# Fitting a nanobody to an acidic helix and tail

How does a binder grip a surface crowded with negative charge? This site combines helices and a flexible-looking tail, with aspartates and glutamates surrounding a few nonpolar and amide side chains. Such groups are comfortable in water, so burying them carries a cost.

The target is a prokaryotic DksA/TraR C4-type zinc finger from Bremerella, possibly one domain of a larger protein.

Target sequence: MARTVAKCEICREWIDAERLEAVPGTRLCREHAEQINQYGGEFLTVAREDRTSKSGSLKINIGGVTTERVPNQKAMDQLRDDYEMQLDDD

Starting nanobody: QVQLAESGGGLVQAGGSLRLSCAASGRTFSLYSMGWFRQAPGKERDFVAGINLIGGITYYADSVKGRFTITRDNYKNTLYLQMDSLKPEDTAVYYCKGMLREYYTGEKKKVWGQGTLVTVSS

Structure prediction before any mutation:
């Protein structure tokens, strides 16, 4: 039986199986998932605006907003930097 | 870019306390993750404590947990290390360090203070 396994991208500890199933696409163990909330969370909901263009014969401006969930890379990078302070002995 | 200056070091008896300060110049202190390091004579520089940019996450070396407390005040642009229950093995030059990831380049920048000497007598 194959099962999904992954390590936290911050501390390299295994992510528990329940979290992997409950949070699709998670890259963080529970501890670091709680910490990243200080930076807006592991994922962002971004709005994507449909652009409308005017044509010469039709002036209907129909705009829509869709949303998608994307990784919060800035938060991940910041959390990683915070963690690496303790490991980085320059 | 920020510049760092430590103060508050000195001579103290074992069991005593000191509070170190690290004053930051510049308007971007709140964007830096901060830490304290120390270097004893003849030894490599070691991590002591770290704090993230808004103060909600802290890290401590095992040798200082429960005795030292790192804090920051982003209004005063100052990093602190409260050192309690000091031991002779805490004798070292203490440095503050800041780290910033630049927004446009993604490059990690590091800055160090000049150090402040702490001597703990037995």
């Amino acid at each position: 039986m194959a099962r999904t396994v992954a390590k936290c991208e911050i501390c390299r500890e295994w992510i528990d199986a329940e979290r992997l199933e409950a949070v699709p696409g998670t890259r963080l163990c529970r501890e670091h998932a709680e910490q990243i909330n200080q930076y807006g969370g592991e994922f962002l909901t971004v709005a994507r605006e449909d652009r409308t263009s005017k044509s010469g014969s039709l002036k209907i401006n129909i705009g829509g907003v869709t949303t998608e969930r994307v990784p919060n890379q800035k938060a991940m990078d910041q959390l990683r930097d915070d963690y690496e302070m303790q490991l980085d002995d320059d | 870019q920020v510049q760092l200056a430590e103060s508050g070091g000195g001579l103290v008896q074992a069991g005593g306390s000191l509070r170190l300060s690290c004053a930051a110049s510049g308007r971007t202190f709140s964007l830096y993750s901060m830490g304290w390091f120390r270097q004893a004579p003849g030894k490599e520089r070691d991590f002591v404590a770290g704090i993230n940019l808004i103060g909600g996450i802290t890290y401590y070396a095992d040798s200082v947990k429960g005795r030292f407390t790192i804090t920051r005040d982003n209004y005063k642009n100052t990093l602190y290390l409260q050192m309690d229950s000091l031991k002779p093995e805490d004798t070292a030059v203490y440095y503050c360090k800041g780290m910033l990831r630049e927004y446009y380049t993604g490059e990690k920048k590091k800055v160090w203070g000049q150090g402040t000497l702490v001597t703990v007598s037995s």

All structures and outcomes here are computed, and experiments might tell a different story. Numbering runs sequentially along each chain rather than following an antibody scheme. Each candidate carries substitutions in the parent, the best nanobody so far. Residues belong to the binder unless marked as the target's.

## Candidate 1

Problem: Tyr32 in CDR1 has no lasting contact, while Leu53 in CDR2 rests against target Tyr39 and Gln78. Up, down or flat: how do Y32D and L53M affect predicted binding?

Solution: Up, and this becomes the parent. Met53 makes no lasting contact, and Asp32 sits near the like charge of target Asp81, so neither explains the gain directly. The binder settles differently, which may matter more: framework Phe37 now meets target Gln86, Leu87 and Asp88.

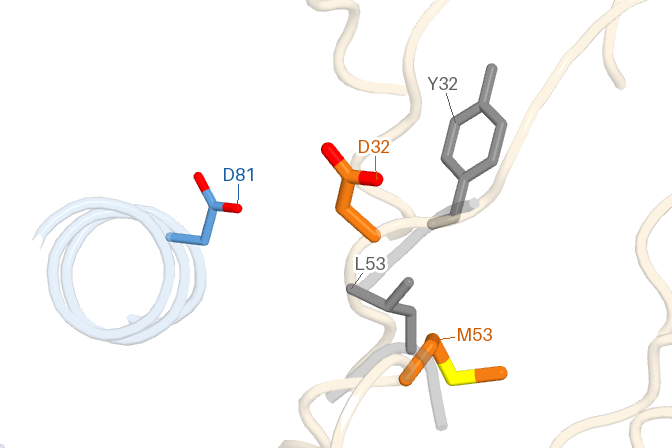
Y32D and L53M with target Asp81, the old binder laid onto the new pose; old side chains are gray, new ones orange and target residues blue. These views use one predicted model apiece and draw its polar contacts as dashes; a bond that most other predictions lack is treated as absent in the text.

## Candidate 2

Problem: Tyr59 in CDR2 hydrogen-bonds to target Asp82 and lies against target Met85 and Gln86. Lys108 in CDR3 pairs with target Asp81 and Glu84. If we introduce Y59F and K108A, does predicted binding go down?

Solution: No, it holds about steady, and the parent stays. Phe59 keeps the ring's packing, suggesting the hydroxyl is dispensable. Ala108 loses the salt bridges, but Arg101 takes up the same acids and may compensate.

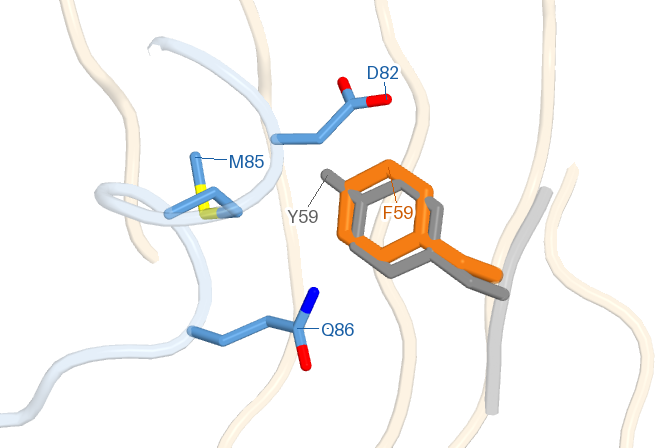
Y59F with target Asp82, Met85 and Gln86.

## Candidate 3

Problem: Ile57 in CDR2 leans on target Gln38 and Tyr39. Lys97 in CDR3 hydrogen-bonds to the target backbone at Glu84, Met85 and Leu87 and pairs with target Asp89. Would swapping the parent for the I57G, K97N variant improve predicted binding?

Solution: No, it is a large setback. Gly57 only grazes target Gln38, and Asn97 hardly reaches target Met85. Both substitutions shorten well-connected side chains, so either could be responsible.

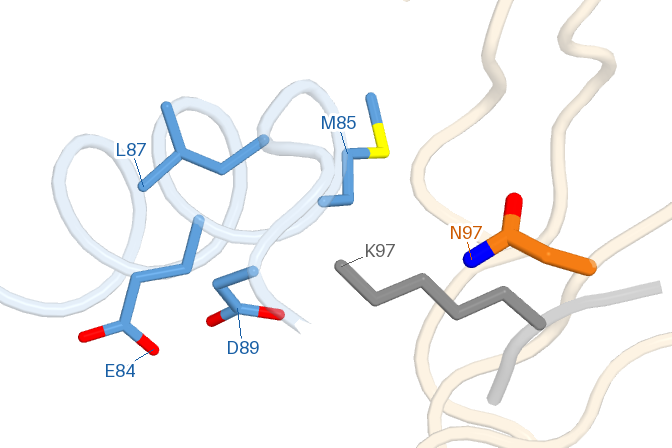
K97N with target Glu84, Met85, Leu87 and Asp89.

## Candidate 4

Problem: Tyr59 covers target Asp82, Met85 and Gln86, and Met99 in CDR3 lies against target Glu84 and Met85. Summarise the predicted binding consequence of Y59H with M99R.

Solution: Reduced binding. His59 hydrogen-bonds to target Tyr39 and Asp82 but leaves target Met85 and Gln86. Arg99 pairs with target Asp81 and Glu84, while Lys108 loses the latter. The added charge may simply compete for acids that already have partners.

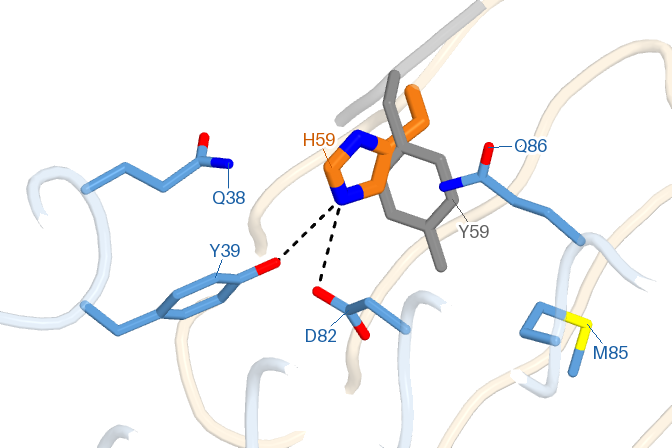
Y59H with target Gln38, Tyr39, Asp82, Met85 and Gln86.

## Candidate 5

Problem: Asp32 lies near target Asp81, and Ile57 contacts target Gln38 and Tyr39. Do D32N and I57E send predicted binding up, down or leave it flat?

Solution: Down. Asn32 removes the like-charge pairing but scarcely meets the target. Glu57 keeps target Tyr39 and loses target Gln38. Lost nonpolar packing and a new carboxylate facing an acidic protein may outweigh the relief.

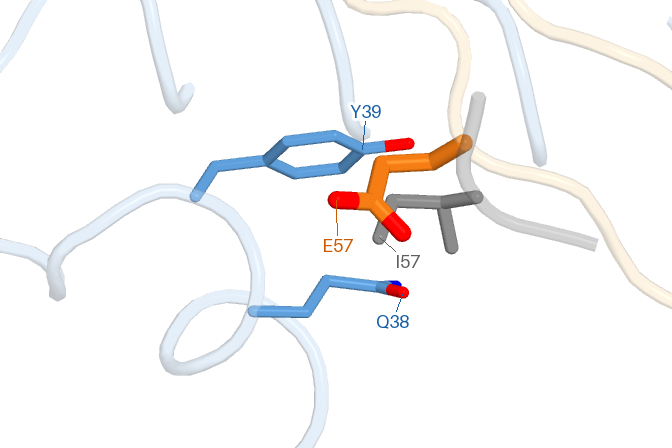
I57E with target Gln38 and Tyr39.

## Candidate 6

Problem: Asp32 neighbours target Asp81, and Gly35 in CDR1 just brushes target Met85. If we introduce D32L and G35L, does predicted binding drop?

Solution: Yes, sharply. Leu32 finds no partner. Leu35 presses against target Met85, but the binder moves and Phe37 loses target Gln86, Leu87 and Asp88. Glycine probably leaves room that the methionine needs.

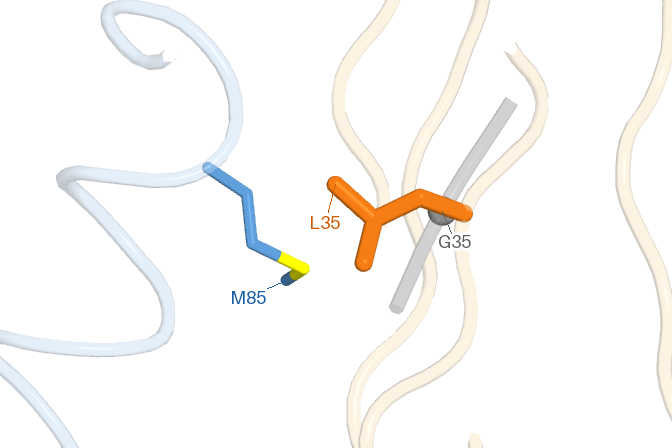
G35L with target Met85.

## Candidate 7

Problem: In CDR1, Ser33 lightly contacts target Asp81 and Met85, and Met34 grazes that same methionine. Would S33F with M34W be a predicted improvement on the parent?

Solution: No, a large setback. Phe33 lies against target Asp82 and Met85, while Tyr59 loses that methionine, suggesting crowding. Trp34 makes no lasting contact; this position usually faces the nanobody core, where its bulk could strain the fold.

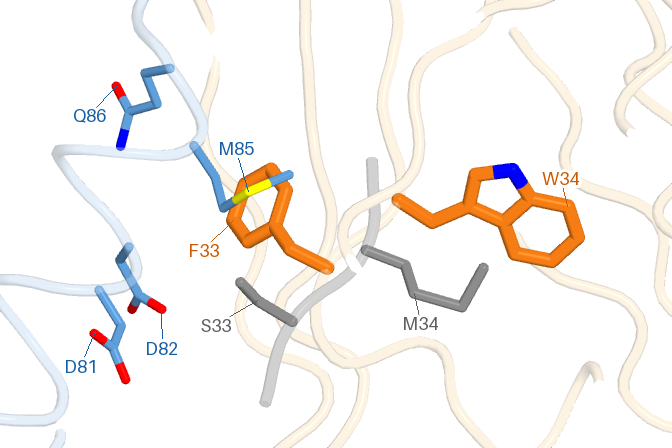
S33F and M34W with target Asp81, Asp82, Met85 and Gln86.

## Candidate 8

Problem: Ser33 has only glancing contacts, whereas Tyr59 spans target Asp82, Met85 and Gln86. Summarise what S33H with Y59A does to predicted binding.

Solution: Reduced binding. His33 hydrogen-bonds to target Asp82 and contacts target Asp81 and Met85, but Ala59 retains only a trace of contact with target Gln86. Losing the aromatic ring plausibly costs more than histidine returns.

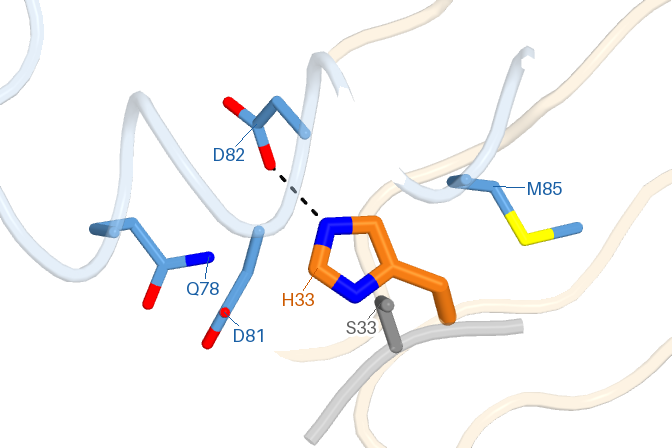
S33H with target Gln78, Asp81, Asp82 and Met85.

## Candidate 9

Problem: Ser33 skims target Asp81 and Met85, and Tyr103 in CDR3 has no regular partner. Up, down or flat: what is predicted for S33N with Y103D?

Solution: Up, and both substitutions carry forward. Asn33 nestles against target Met85, Asp103 stays clear of the target, and Arg101 gains a salt bridge to target Asp81. A modestly larger polar residue may suit position 33, though some hydrogen bonds disappear elsewhere and neither substitution is tested alone.

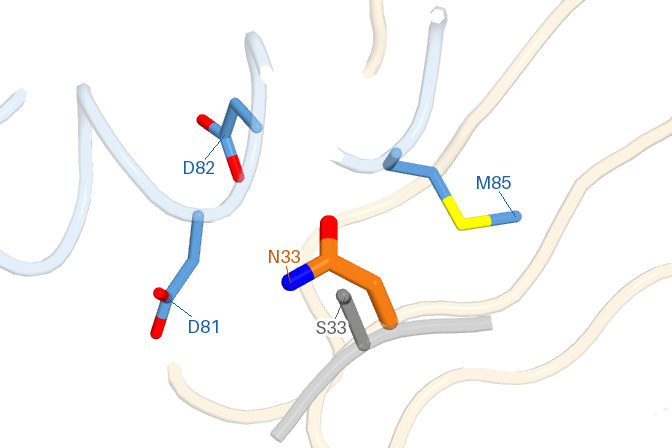
S33N with target Asp81, Asp82 and Met85.

## Candidate 10

Problem: Asn52 in CDR2 hydrogen-bonds to target Tyr39 and Asp82. Lys97 bonds to the target backbone at Met85 and Leu87. If we introduce N52Q and K97W, does predicted binding go down?

Solution: Yes, steeply. No reliable binding geometry emerges, so new contacts cannot be read. Glutamine may overshoot asparagine's partners, and tryptophan lacks lysine's flexible, charged tip.

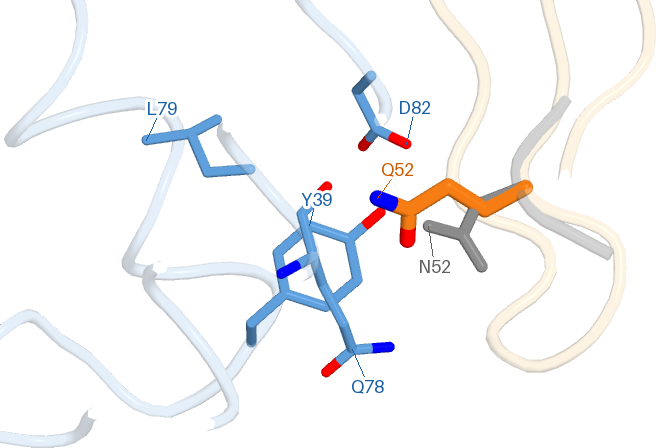
N52Q with target Tyr39, Gln78, Leu79 and Asp82, the variant laid onto the earlier design's pose.

## Candidate 11

Problem: Asn52 links target Tyr39 and Asp82, and Lys97 holds the target backbone. Would replacing the parent with the N52L, K97L variant improve predicted binding?

Solution: No, it is a large setback, and the binder's placement is uncertain. Leucine resembles asparagine in size, but its side chain cannot hydrogen-bond at either position. Nonpolar bulk seems a poor replacement for these polar links.

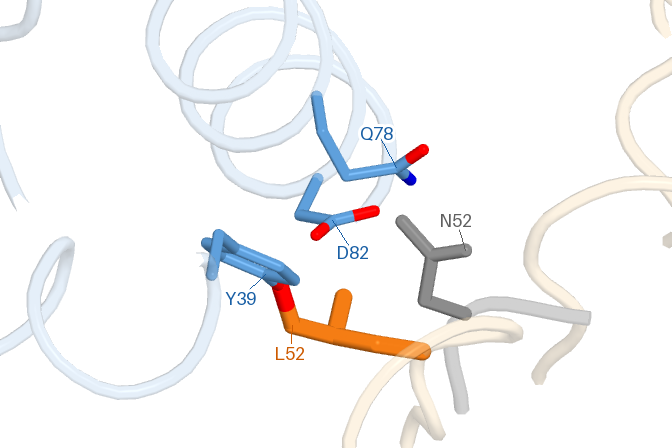
N52L with target Tyr39, Gln78 and Asp82.

## Candidate 12

Problem: Asn52 again starts against target Tyr39 and Asp82, and Lys97 against target Met85 and Leu87. Summarise the predicted effect of N52Y with K97N.

Solution: Greatly reduced binding, with no trustworthy arrangement of the complex. Both newcomers can hydrogen-bond, so polarity alone appears insufficient. Tyrosine may be too large and asparagine too short.

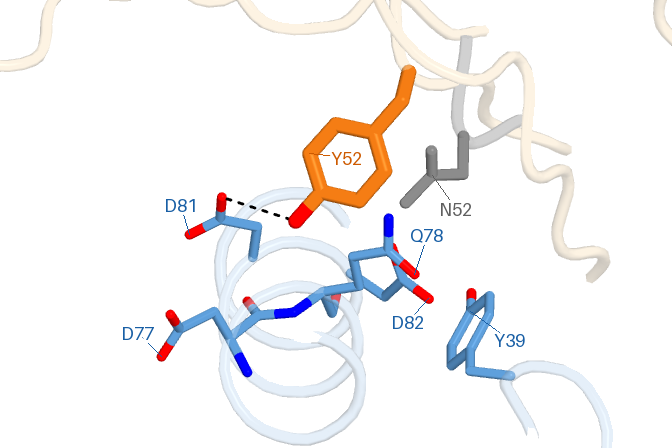
N52Y with target Tyr39, Asp77, Gln78, Asp81 and Asp82.

## Candidate 13

Problem: Tyr59 rests on target Asp82, Met85 and Gln86, and Lys97 bonds to the target backbone. With Y59R and K97E, is predicted binding up, down or flat?

Solution: Far down, and the structure is too uncertain to assign contacts. Glutamate would face backbone carbonyls and an acidic tail, a likely source of repulsion. The loss of the ring at 59 may contribute too.

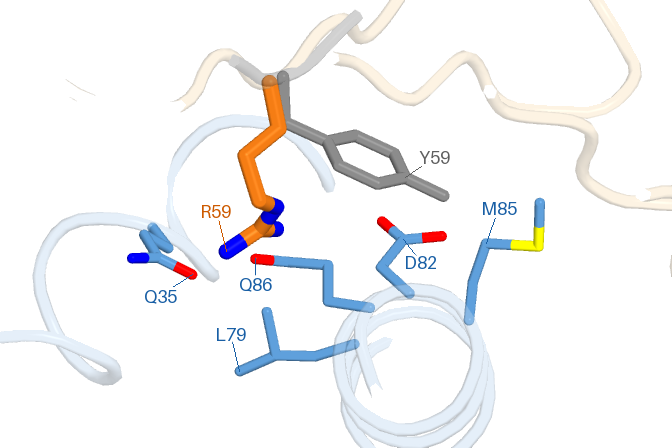
Y59R with target Gln35, Leu79, Asp82, Met85 and Gln86, the variant laid onto the earlier design's pose.

## Candidate 14

Problem: Ile54 in CDR2 grazes target Gln78, and Lys110 in CDR3 pairs with target Asp89. If we introduce I54N and K110R, does predicted binding fall?

Solution: Yes, it drops. Asn54 has no lasting contact. Arg110 pairs with target Glu84 and Asp89, but Asn52 loses its hydrogen bonds to target Tyr39 and Asp82. Gains at the tail may come at the expense of CDR2's fit.

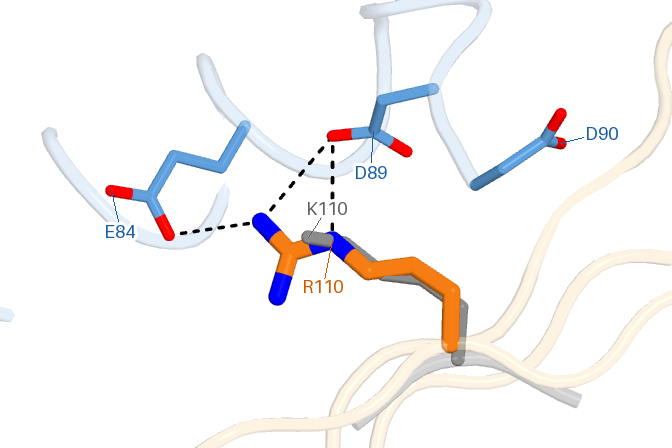
K110R with target Glu84, Asp89 and Asp90.

## Candidate 15

Problem: Ile54 only skims target Gln78, and neighbouring Gly55 has no consistent contact. Would I54N with G55Y improve on the parent's predicted binding?

Solution: Yes, an improvement, and this becomes the parent. Tyr55 lies against target Tyr39 and Gln78, while Asn54 and Asn52 hydrogen-bond to that glutamine. Asn54 found no partner in candidate 14, so the ring may help position the loop.

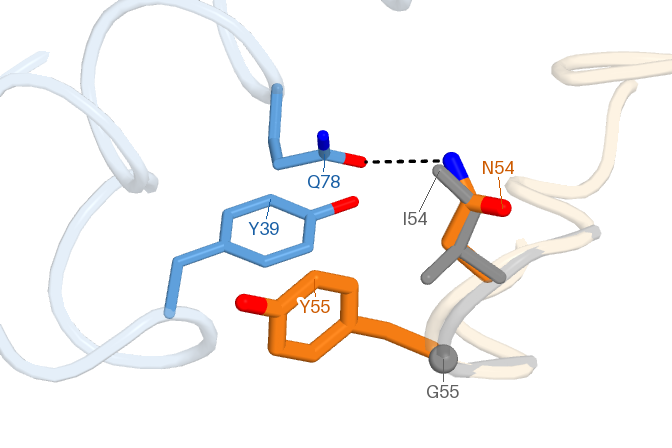
I54N and G55Y with target Tyr39 and Gln78.

## Candidate 16

Problem: Asn33 now hydrogen-bonds to target Asp82 and contacts target Asp81 and Met85. Lys97 still holds the target backbone. Summarise the predicted consequence of N33I with K97R.

Solution: Reduced binding. Arg97 preserves the backbone bonds and adds a salt bridge to target Asp90. Ile33 keeps the packing but cannot hydrogen-bond to target Asp82. That loss may contribute, as may Tyr59 slipping off target Met85.

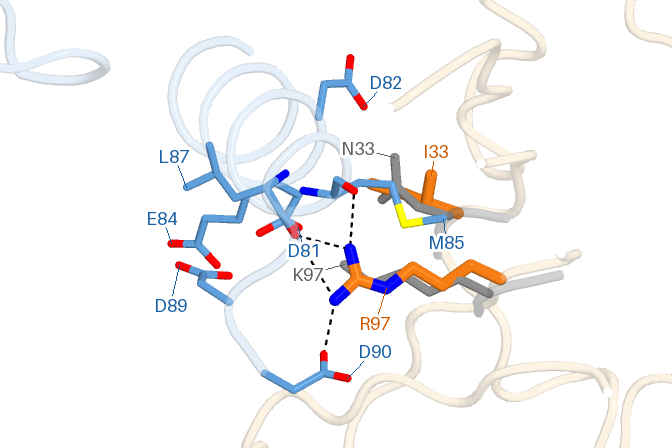
N33I and K97R with target Asp81, Asp82, Glu84, Met85, Leu87, Asp89 and Asp90.

## Candidate 17

Problem: Asn52 hydrogen-bonds to target Tyr39, Gln78 and Asp82, and Lys110 to the backbone of target Asp89. Up, down or flat: how does predicted binding respond to N52E with K110Y?

Solution: Down. Glu52 touches target Tyr39 and Gln78 without those hydrogen bonds, and Tyr110 merely brushes target Glu84 and Met85. Adding an acid and removing a base both probably work against this negative surface.

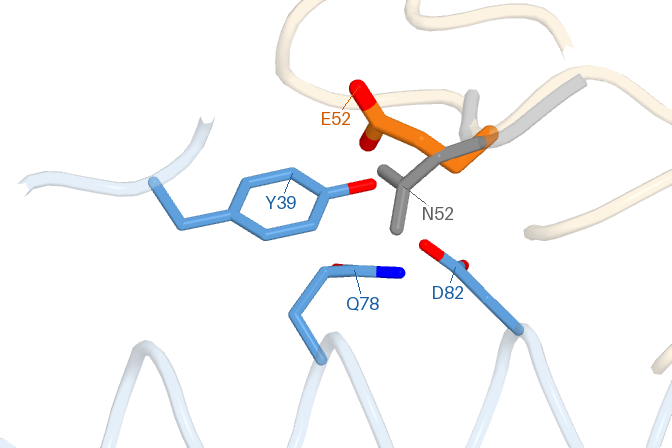
N52E with target Tyr39, Gln78 and Asp82.

## Candidate 18

Problem: Asn52 links target Tyr39, Gln78 and Asp82, while Met99 lies along target Glu84 and Met85. If we introduce N52L and M99H, does predicted binding go down?

Solution: Yes, by a large margin. His99 keeps its packing and hydrogen-bonds to target Asp81. Leu52 retains only contact with target Tyr39, and Asn33 loses its bond to target Asp82. A broken polar network is the likeliest cause, although histidine may share the blame.

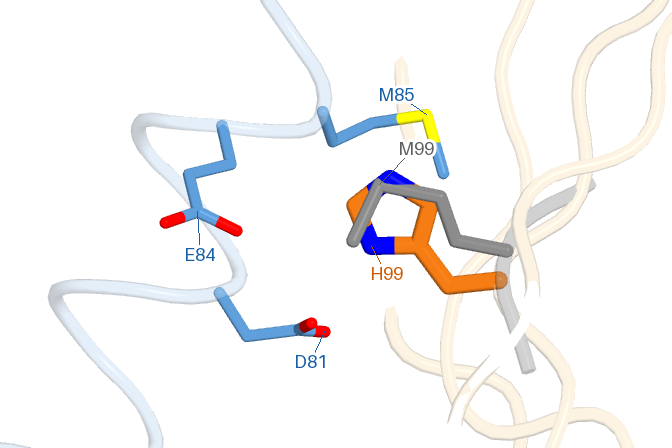
M99H with target Asp81, Glu84 and Met85.

## What this target wants

Candidate 15 is the best overall, carrying Y32D, S33N, L53M, I54N, G55Y and Y103D. It is predicted to bind far better than the starting nanobody, with a confidently modelled interface.

Final sequence: QVQLAESGGGLVQAGGSLRLSCAASGRTFSLDNMGWFRQAPGKERDFVAGINMNYGITYYADSVKGRFTITRDNYKNTLYLQMDSLKPEDTAVYYCKGMLREDYTGEKKKVWGQGTLVTVSS

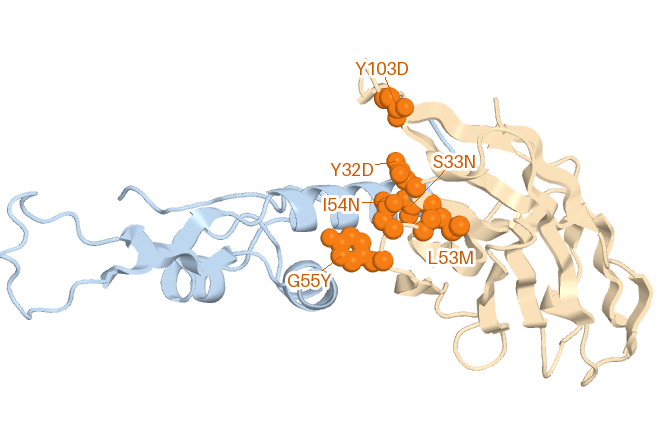
The whole final complex, with the target pale blue, the binder pale orange and side chains that differ from the start as orange spheres.

Because substitutions come in pairs, lessons about single positions remain inferences. The predictions favor compact amides at 33, 52 and 54, forming hydrogen bonds around target Tyr39, Gln78 and Asp82. They favor nonpolar or aromatic cover beside these: Tyr55 and Ile57 near target Tyr39, a tyrosine or phenylalanine at 59, Met99 against target Met85, and framework Phe37 and Phe47 at target Gln86.

Lys97 supplies a long, positive side chain that reaches the target backbone where the helix ends. Arg45, Arg101 and Lys108 pair with nearby target acids, though Lys108 appears replaceable, and Lys110 holds the tail.

The predictions disfavor replacing Asn52 or Lys97, adding bulk at 34 or 35, putting large or nonpolar groups at 33, and giving up the packing at 57 or 59. Extra arginines bring no predicted gain in the pairs tried, so charge appears useful only where it preserves the surrounding fit.